# Redesigning a minibinder against SH3 domain-binding glutamic acid-rich-like protein 3

The starting design was a 93-residue, three-helix minibinder that laid its first two helices, and the loop between them, against SH3 domain-binding glutamic acid-rich-like protein 3 from Clupeocephala.

Target sequence: MTITIYMSSASGSREIKKQQEAIFQFLDSKNIKYFAKDITQDPQVKAEMREKAGNPKALPPQVFNGSQYCGDYQAFFDAVEDGKPEKFFKL

Starting binder: NRRIEELKERIRGLVKILRILLRALNDLRSEDDDDEEDGEFYFWLFEQIRQIIRQARRARSEEELERIIEQAIEVIIQAIQEYIRKAIRKLRQ

Every structure and binding outcome here came from computation, with no experimental measurement behind it.

Binder helix 1 brought R19, L22 and R23 against the target's D72, Q74, D78 and D82. Helix 2 placed F46 on the target's Y73, Q74 and F77, with R50, R54 and R57 gathered around target E81. The loop and the start of helix 2 reached a second area, including target R14, E15 and L59. Each step was compared with the parent sequence, meaning the best design up to that point.

## The start of helix 2 and the contacts of helix 1

With G39A applied, binding to the target was presumably much reduced. Binder G39, early in helix 2, had only grazed target E15, and the alanine variant could not be placed reliably on the target. A methyl group may have crowded a close approach, or the backbone may have needed glycine's flexibility, but there was no dependable structure to tell these apart.

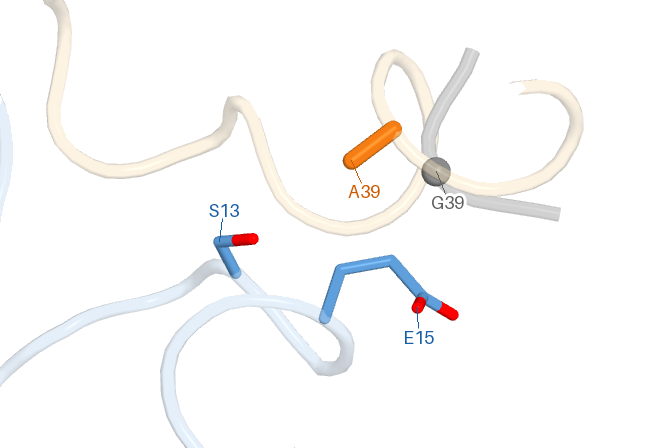
G39A overlaid on the parent's pose, with the old side chain in gray, the new one in orange and target residues S13 and E15 in blue. The close-ups each come from a single predicted structure, whose polar contacts are dashed; only those that persist from model to model count as bonds in the text.

Upon R19K/D34N, the complex was predicted to form far less readily. In helix 1, binder R19 had formed salt bridges with target D78 and D82. Lysine kept D78 and the backbone hydrogen bond to Q74 but lost D82, perhaps because its compact amino group spans two acids less easily than a guanidinium. In the loop, N34 traded contact with target S13 for a hydrogen bond to the G12 backbone, while binder E31 lost its salt bridges to target K46 and R50. Either change could have been responsible.

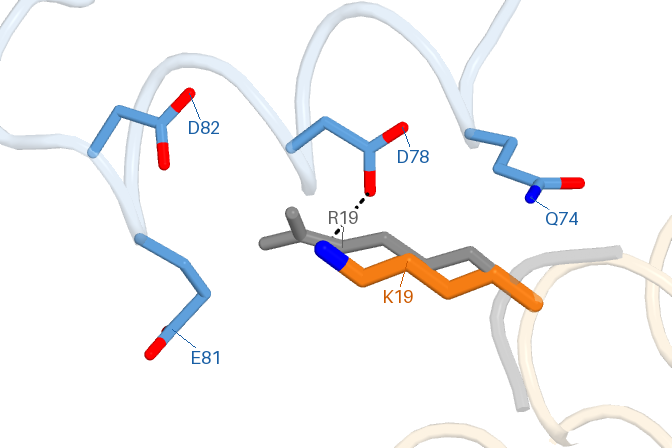
R19K with target residues Q74, D78, E81 and D82.

The binder was next altered by F43W, and its modelled grip was kept about as it was. Binder F43 in helix 2 had rested against target E15 and K18, whereas tryptophan lay against K18 and Y73. The larger ring fitted but apparently only exchanged one contact for another, so the parent sequence stayed.

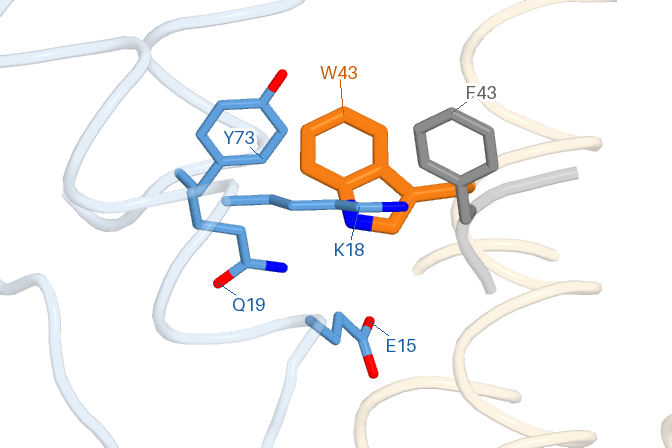
F43W with target residues E15, K18, Q19 and Y73.

It was through L22I/R23S that the binder was then modified, and its predicted affinity fell sharply. Both positions lie in helix 1 and faced target Q74. Isoleucine preserved that contact, but serine hardly reached Q74 and gave up arginine's salt bridge to target D72. That made R23S the likelier culprit, although this pair alone could not establish it.

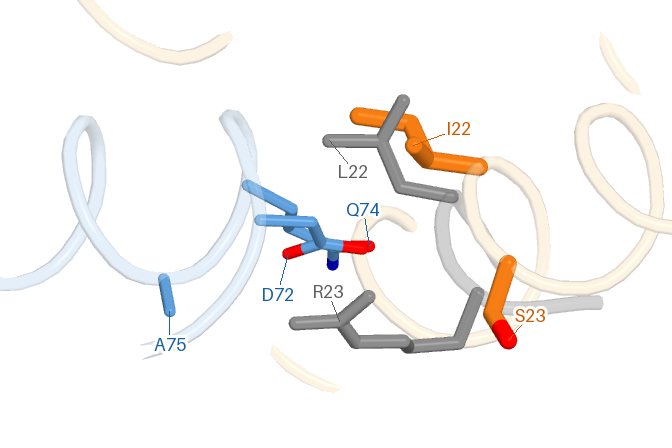
L22I/R23S with target residues D72, Q74 and A75.

## Helix 2 along the aromatic patch and E81

F46M was predicted to disfavor complex formation strongly. The ring of binder F46 had touched target Y73, Q74 and F77, and methionine held on to only the two aromatics. A flexible chain may have covered this patch less well than a flat ring, at a cost that mattered in this parent sequence.

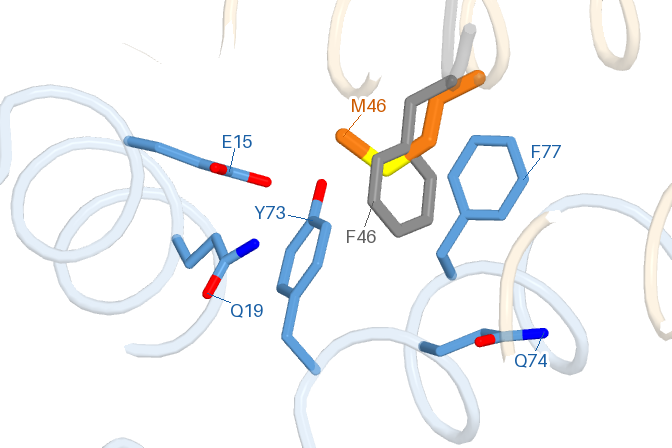
F46M with target residues E15, Q19, Y73, Q74 and F77.

With R50E/R54M applied, binding was presumably far weaker. Both binder arginines had paired with target E81, and R50 had also leaned on F77. The variant had no trustworthy bound arrangement. Removing both positive charges and putting an acid beside E81 plausibly turned attraction into repulsion, though the share of each change was unknown.

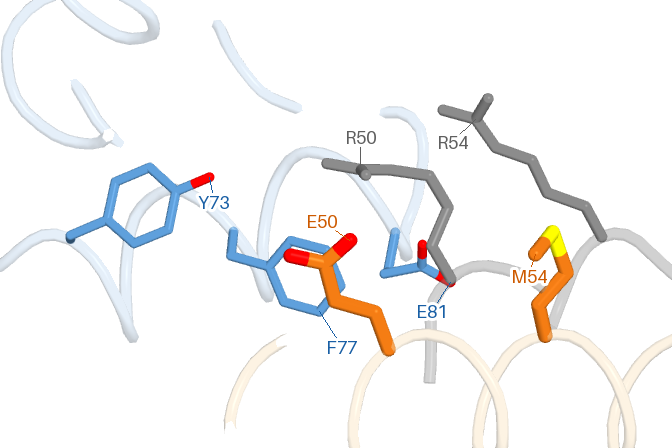
R50E/R54M with target residues Y73, F77 and E81.

Upon I49F, the modelled complex formed much less readily. Binder I49 had sat against target F77, but phenylalanine made no lasting target contact and the whole binder shifted. Binder R19 lost its links to target Q74 and D82 and its close fit against D78. The ring was probably too bulky for the original seating.

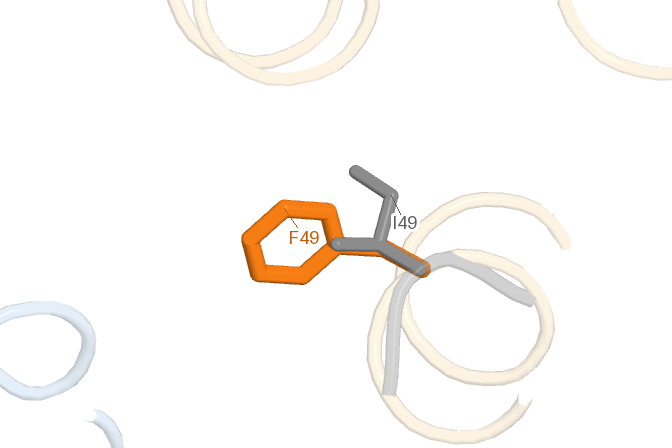
I49F, with the old binder overlaid on the new pose and no target residue near enough to draw.

The binder was altered by R54F, which loosened its predicted grip, though less drastically. The salt bridge from binder R54 to target E81 disappeared, and the ring found no partner. This suggested that the site needed polar contacts, which extra hydrophobic surface could not replace.

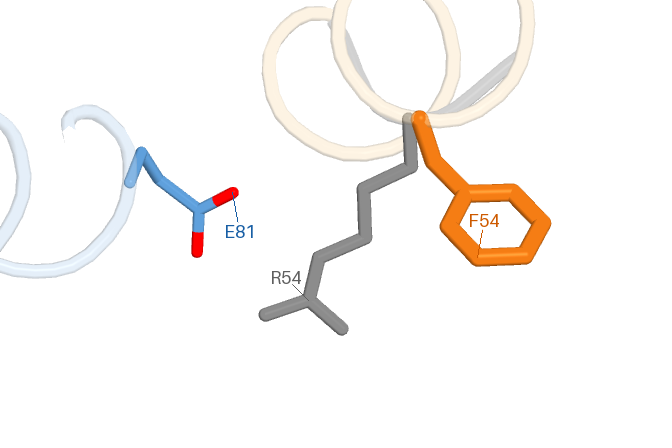
R54F with target residue E81.

## The loop and its flanking helices

It was through R29M/Y42N that the binder was modified next, and its computed affinity dropped steeply. Binder R29 in the loop had lain against target L59, while Y42 in helix 2 had just brushed target Q19. No reliable complex emerged, and these modest contacts did not explain the size of the loss or show which change caused it.

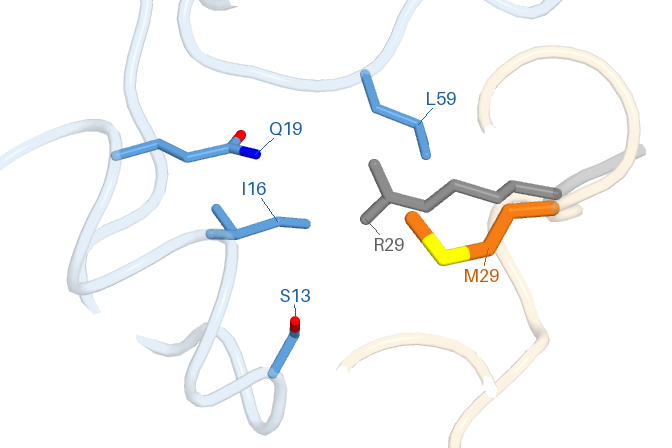
R29M overlaid on the parent's pose, with target residues S13, I16, Q19 and L59.

R23S on its own likely disfavored complex formation, and by a wide margin. Serine is uncharged and too short to replace binder R23's salt bridge with target D72 or its contact along Q74, and the variant's placement was uncertain. This change was therefore sufficient for a large predicted loss without L22I.

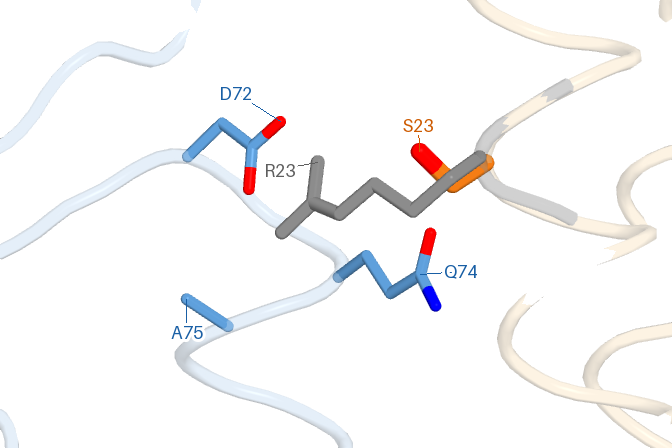
R23S overlaid on the parent's pose, with target residues D72, Q74 and A75.

With F43H/R58A applied, binding was presumably enhanced. Binder H43 made only glancing contact with target E15 and K18, where phenylalanine had sat more closely, and position 58, further along helix 2, stayed clear of the target before and after. Binder Y42 settled against E15, but it had also done so in several weaker variants. The contacts did not explain the gain, and neither change could be credited alone. Both were carried into the new parent sequence.

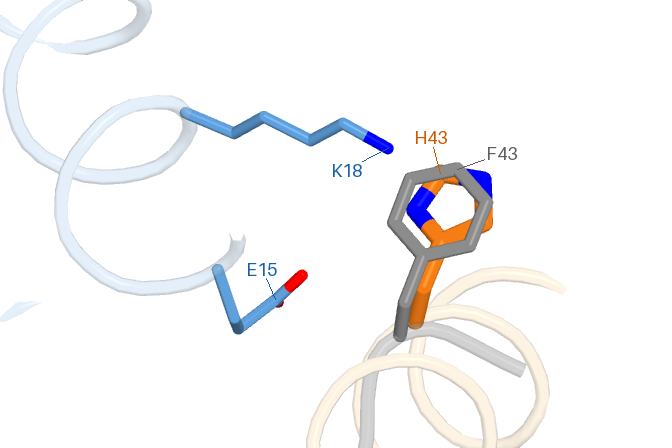
F43H with target residues E15 and K18.

Upon R29M/E36L, the complex was expected to form far less readily. In this parent sequence, binder R29 had contacted target I16 and L59, and E36, at the start of helix 2, had touched target R14. The variant could not be docked with any certainty. Both pairs containing R29M had now done badly, which cast suspicion on losing that arginine, but it was never changed alone.

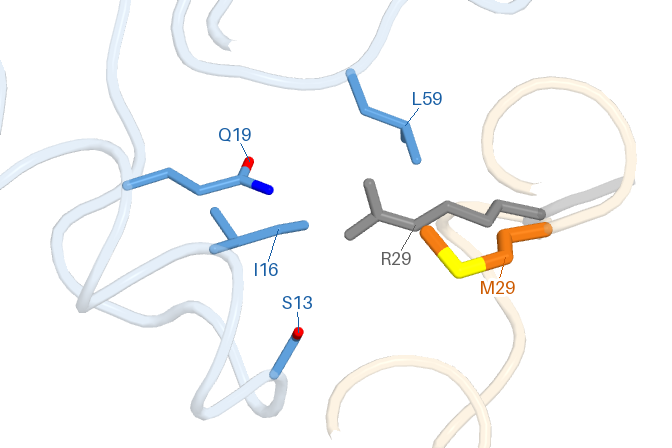
R29M overlaid on the parent's pose, with target residues S13, I16, Q19 and L59.

The binder was altered by Y42R, and its predicted grip was thereby tightened. Tyrosine had simply rested against target E15, whereas arginine formed a salt bridge with it. Binder R29 also paired with E15, and binder N26 gained a hydrogen bond to target Q74. Supplying positive charge to E15 probably outweighed the unfavorable approach of binder D34 to the same acid. Y42R joined F43H/R58A in the parent sequence.

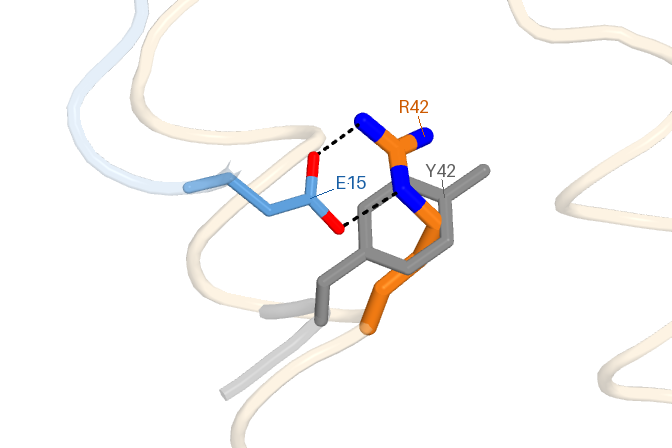
Y42R with target residue E15.

## The face of helix 2, and helix 3

It was through I53N that the binder was then modified, and its computed affinity held steady. Binder I53 had only skimmed target E81, and asparagine hydrogen-bonded to it. Meanwhile binder R54 lost its salt bridge to E81, and R57 lost its hydrogen bond to that residue's backbone. The new bond seemed to substitute for existing ones, and the change was not kept.

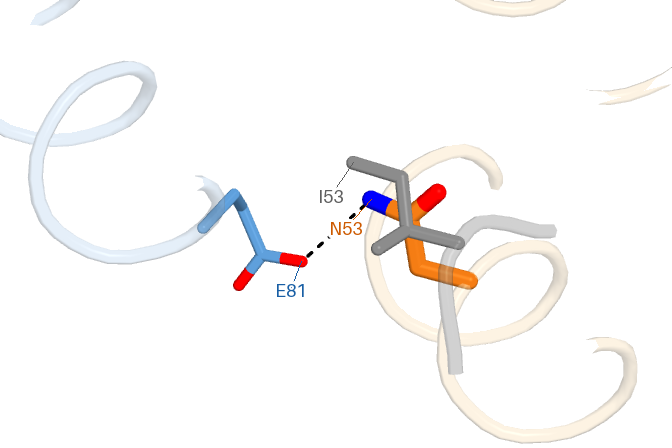
I53N with target residue E81.

H43F/A58R likely left complex formation about unaffected. This pair restored the binder's original residues at both positions. F43 regained contact with target K18, which H43 had not been holding, and R58 stayed away from the target. The earlier advantage of F43H/R58A was thus no longer apparent with R42 present, but the parent sequence retained both changes.

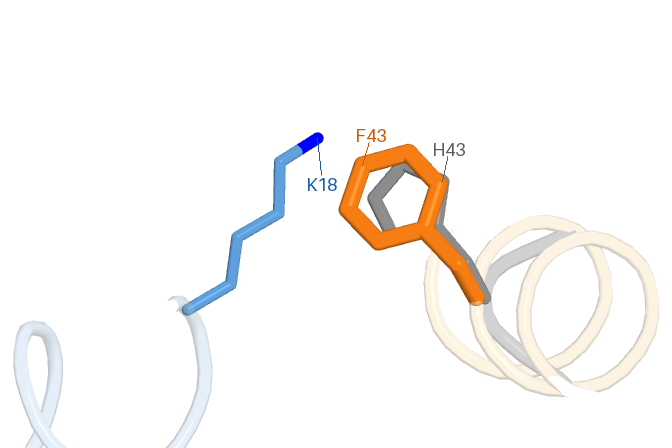
H43F with target residue K18.

With F46M/R57M applied, binding was presumably maintained. Binder M46 again touched target Y73 and F77 but not Q74, and M57 gave up the hydrogen bond to the backbone of target E81. F46M alone had been very costly in the starting design, so the need for a ring evidently depended on context. The added contacts at E15 and Q74 may have cushioned the loss, although an effect of R57M could not be excluded. The pair was not adopted.

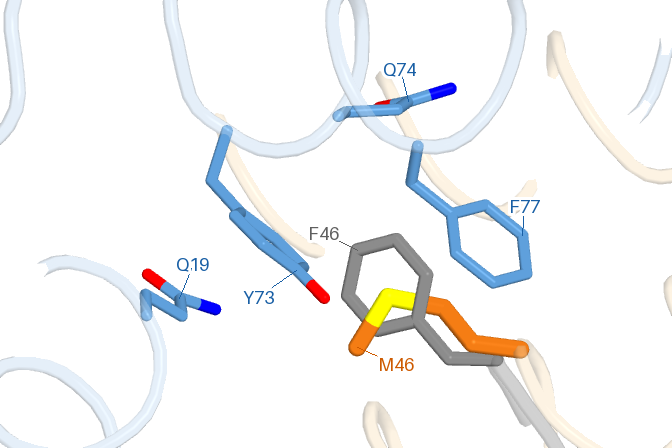
F46M with target residues Q19, Y73, Q74 and F77.

Upon F46Y/E82L, the modelled complex formed about as readily. Binder Y46 kept phenylalanine's contacts with target Y73, Q74 and F77, and its hydroxyl gained no evident partner. Binder position 82, in helix 3, did not engage the target as either residue. The parent sequence was unchanged.

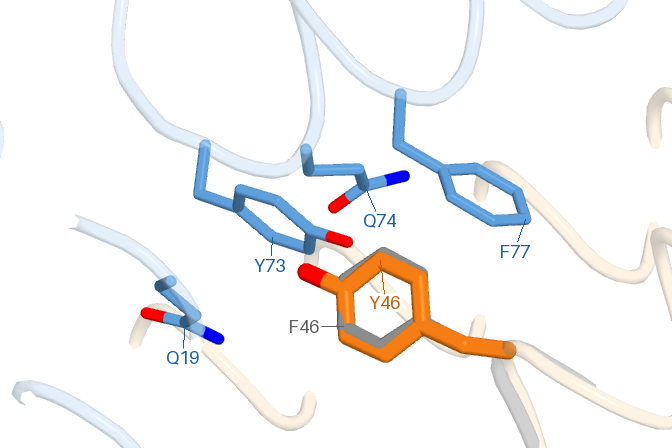
F46Y with target residues Q19, Y73, Q74 and F77.

The binder was altered by K86I, and its predicted grip stayed much the same. Neither lysine nor isoleucine at this helix 3 position made lasting contact with the target, consistent with the lack of effect. The change was not kept.

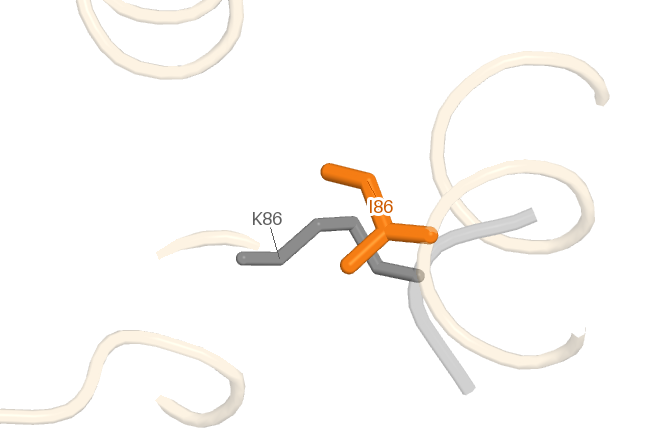
K86I, with no target residue near enough to draw.

## The interface as a whole

The best design carried Y42R/F43H/R58A. It was predicted to bind far better than the starting design, and its interface was modelled with confidence.

Final binder: NRRIEELKERIRGLVKILRILLRALNDLRSEDDDDEEDGEFRHWLFEQIRQIIRQARAARSEEELERIIEQAIEVIIQAIQEYIRKAIRKLRQ

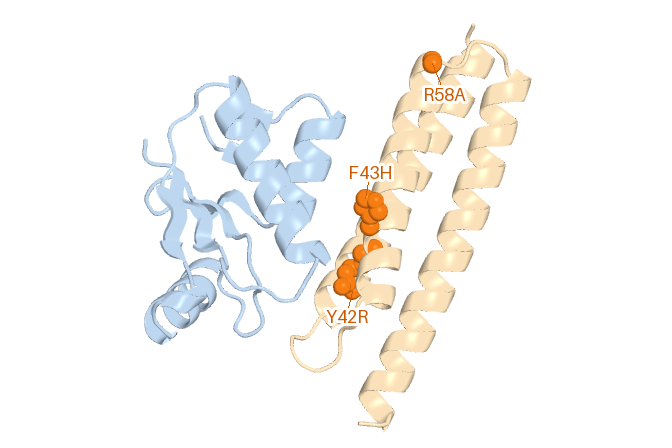
The final complex, with the target in pale blue, the binder in pale orange and the side chains that differ from the start as orange spheres.

Overall, the predictions favored long, positively charged side chains facing this target's acids. Binder R19 served target D78 and D82, R23 served D72, R50 and R54 served E81, and R29 and R42 served E15. The single changes at 23, 42 and 54 gave the most direct evidence. In the other direction, binder E31 paired with target K46 and R50.

Between these charged contacts, the models favored a hydrophobic residue at binder position 46 against target Y73 and F77. Phenylalanine or tyrosine also reached Q74, while methionine was tolerated only in an improved background alongside R57M. Binder L22 and N26 added further contact with Q74. Position 43 accepted several ring types, and changes in helix 3 made little apparent difference.

The predictions argued against enlarging binder G39, putting a bulky ring at 49, shortening R23 or making position 54 hydrophobic. On the weaker evidence of paired changes, they also argued against replacing R19 or R29, or placing an acid opposite target E81.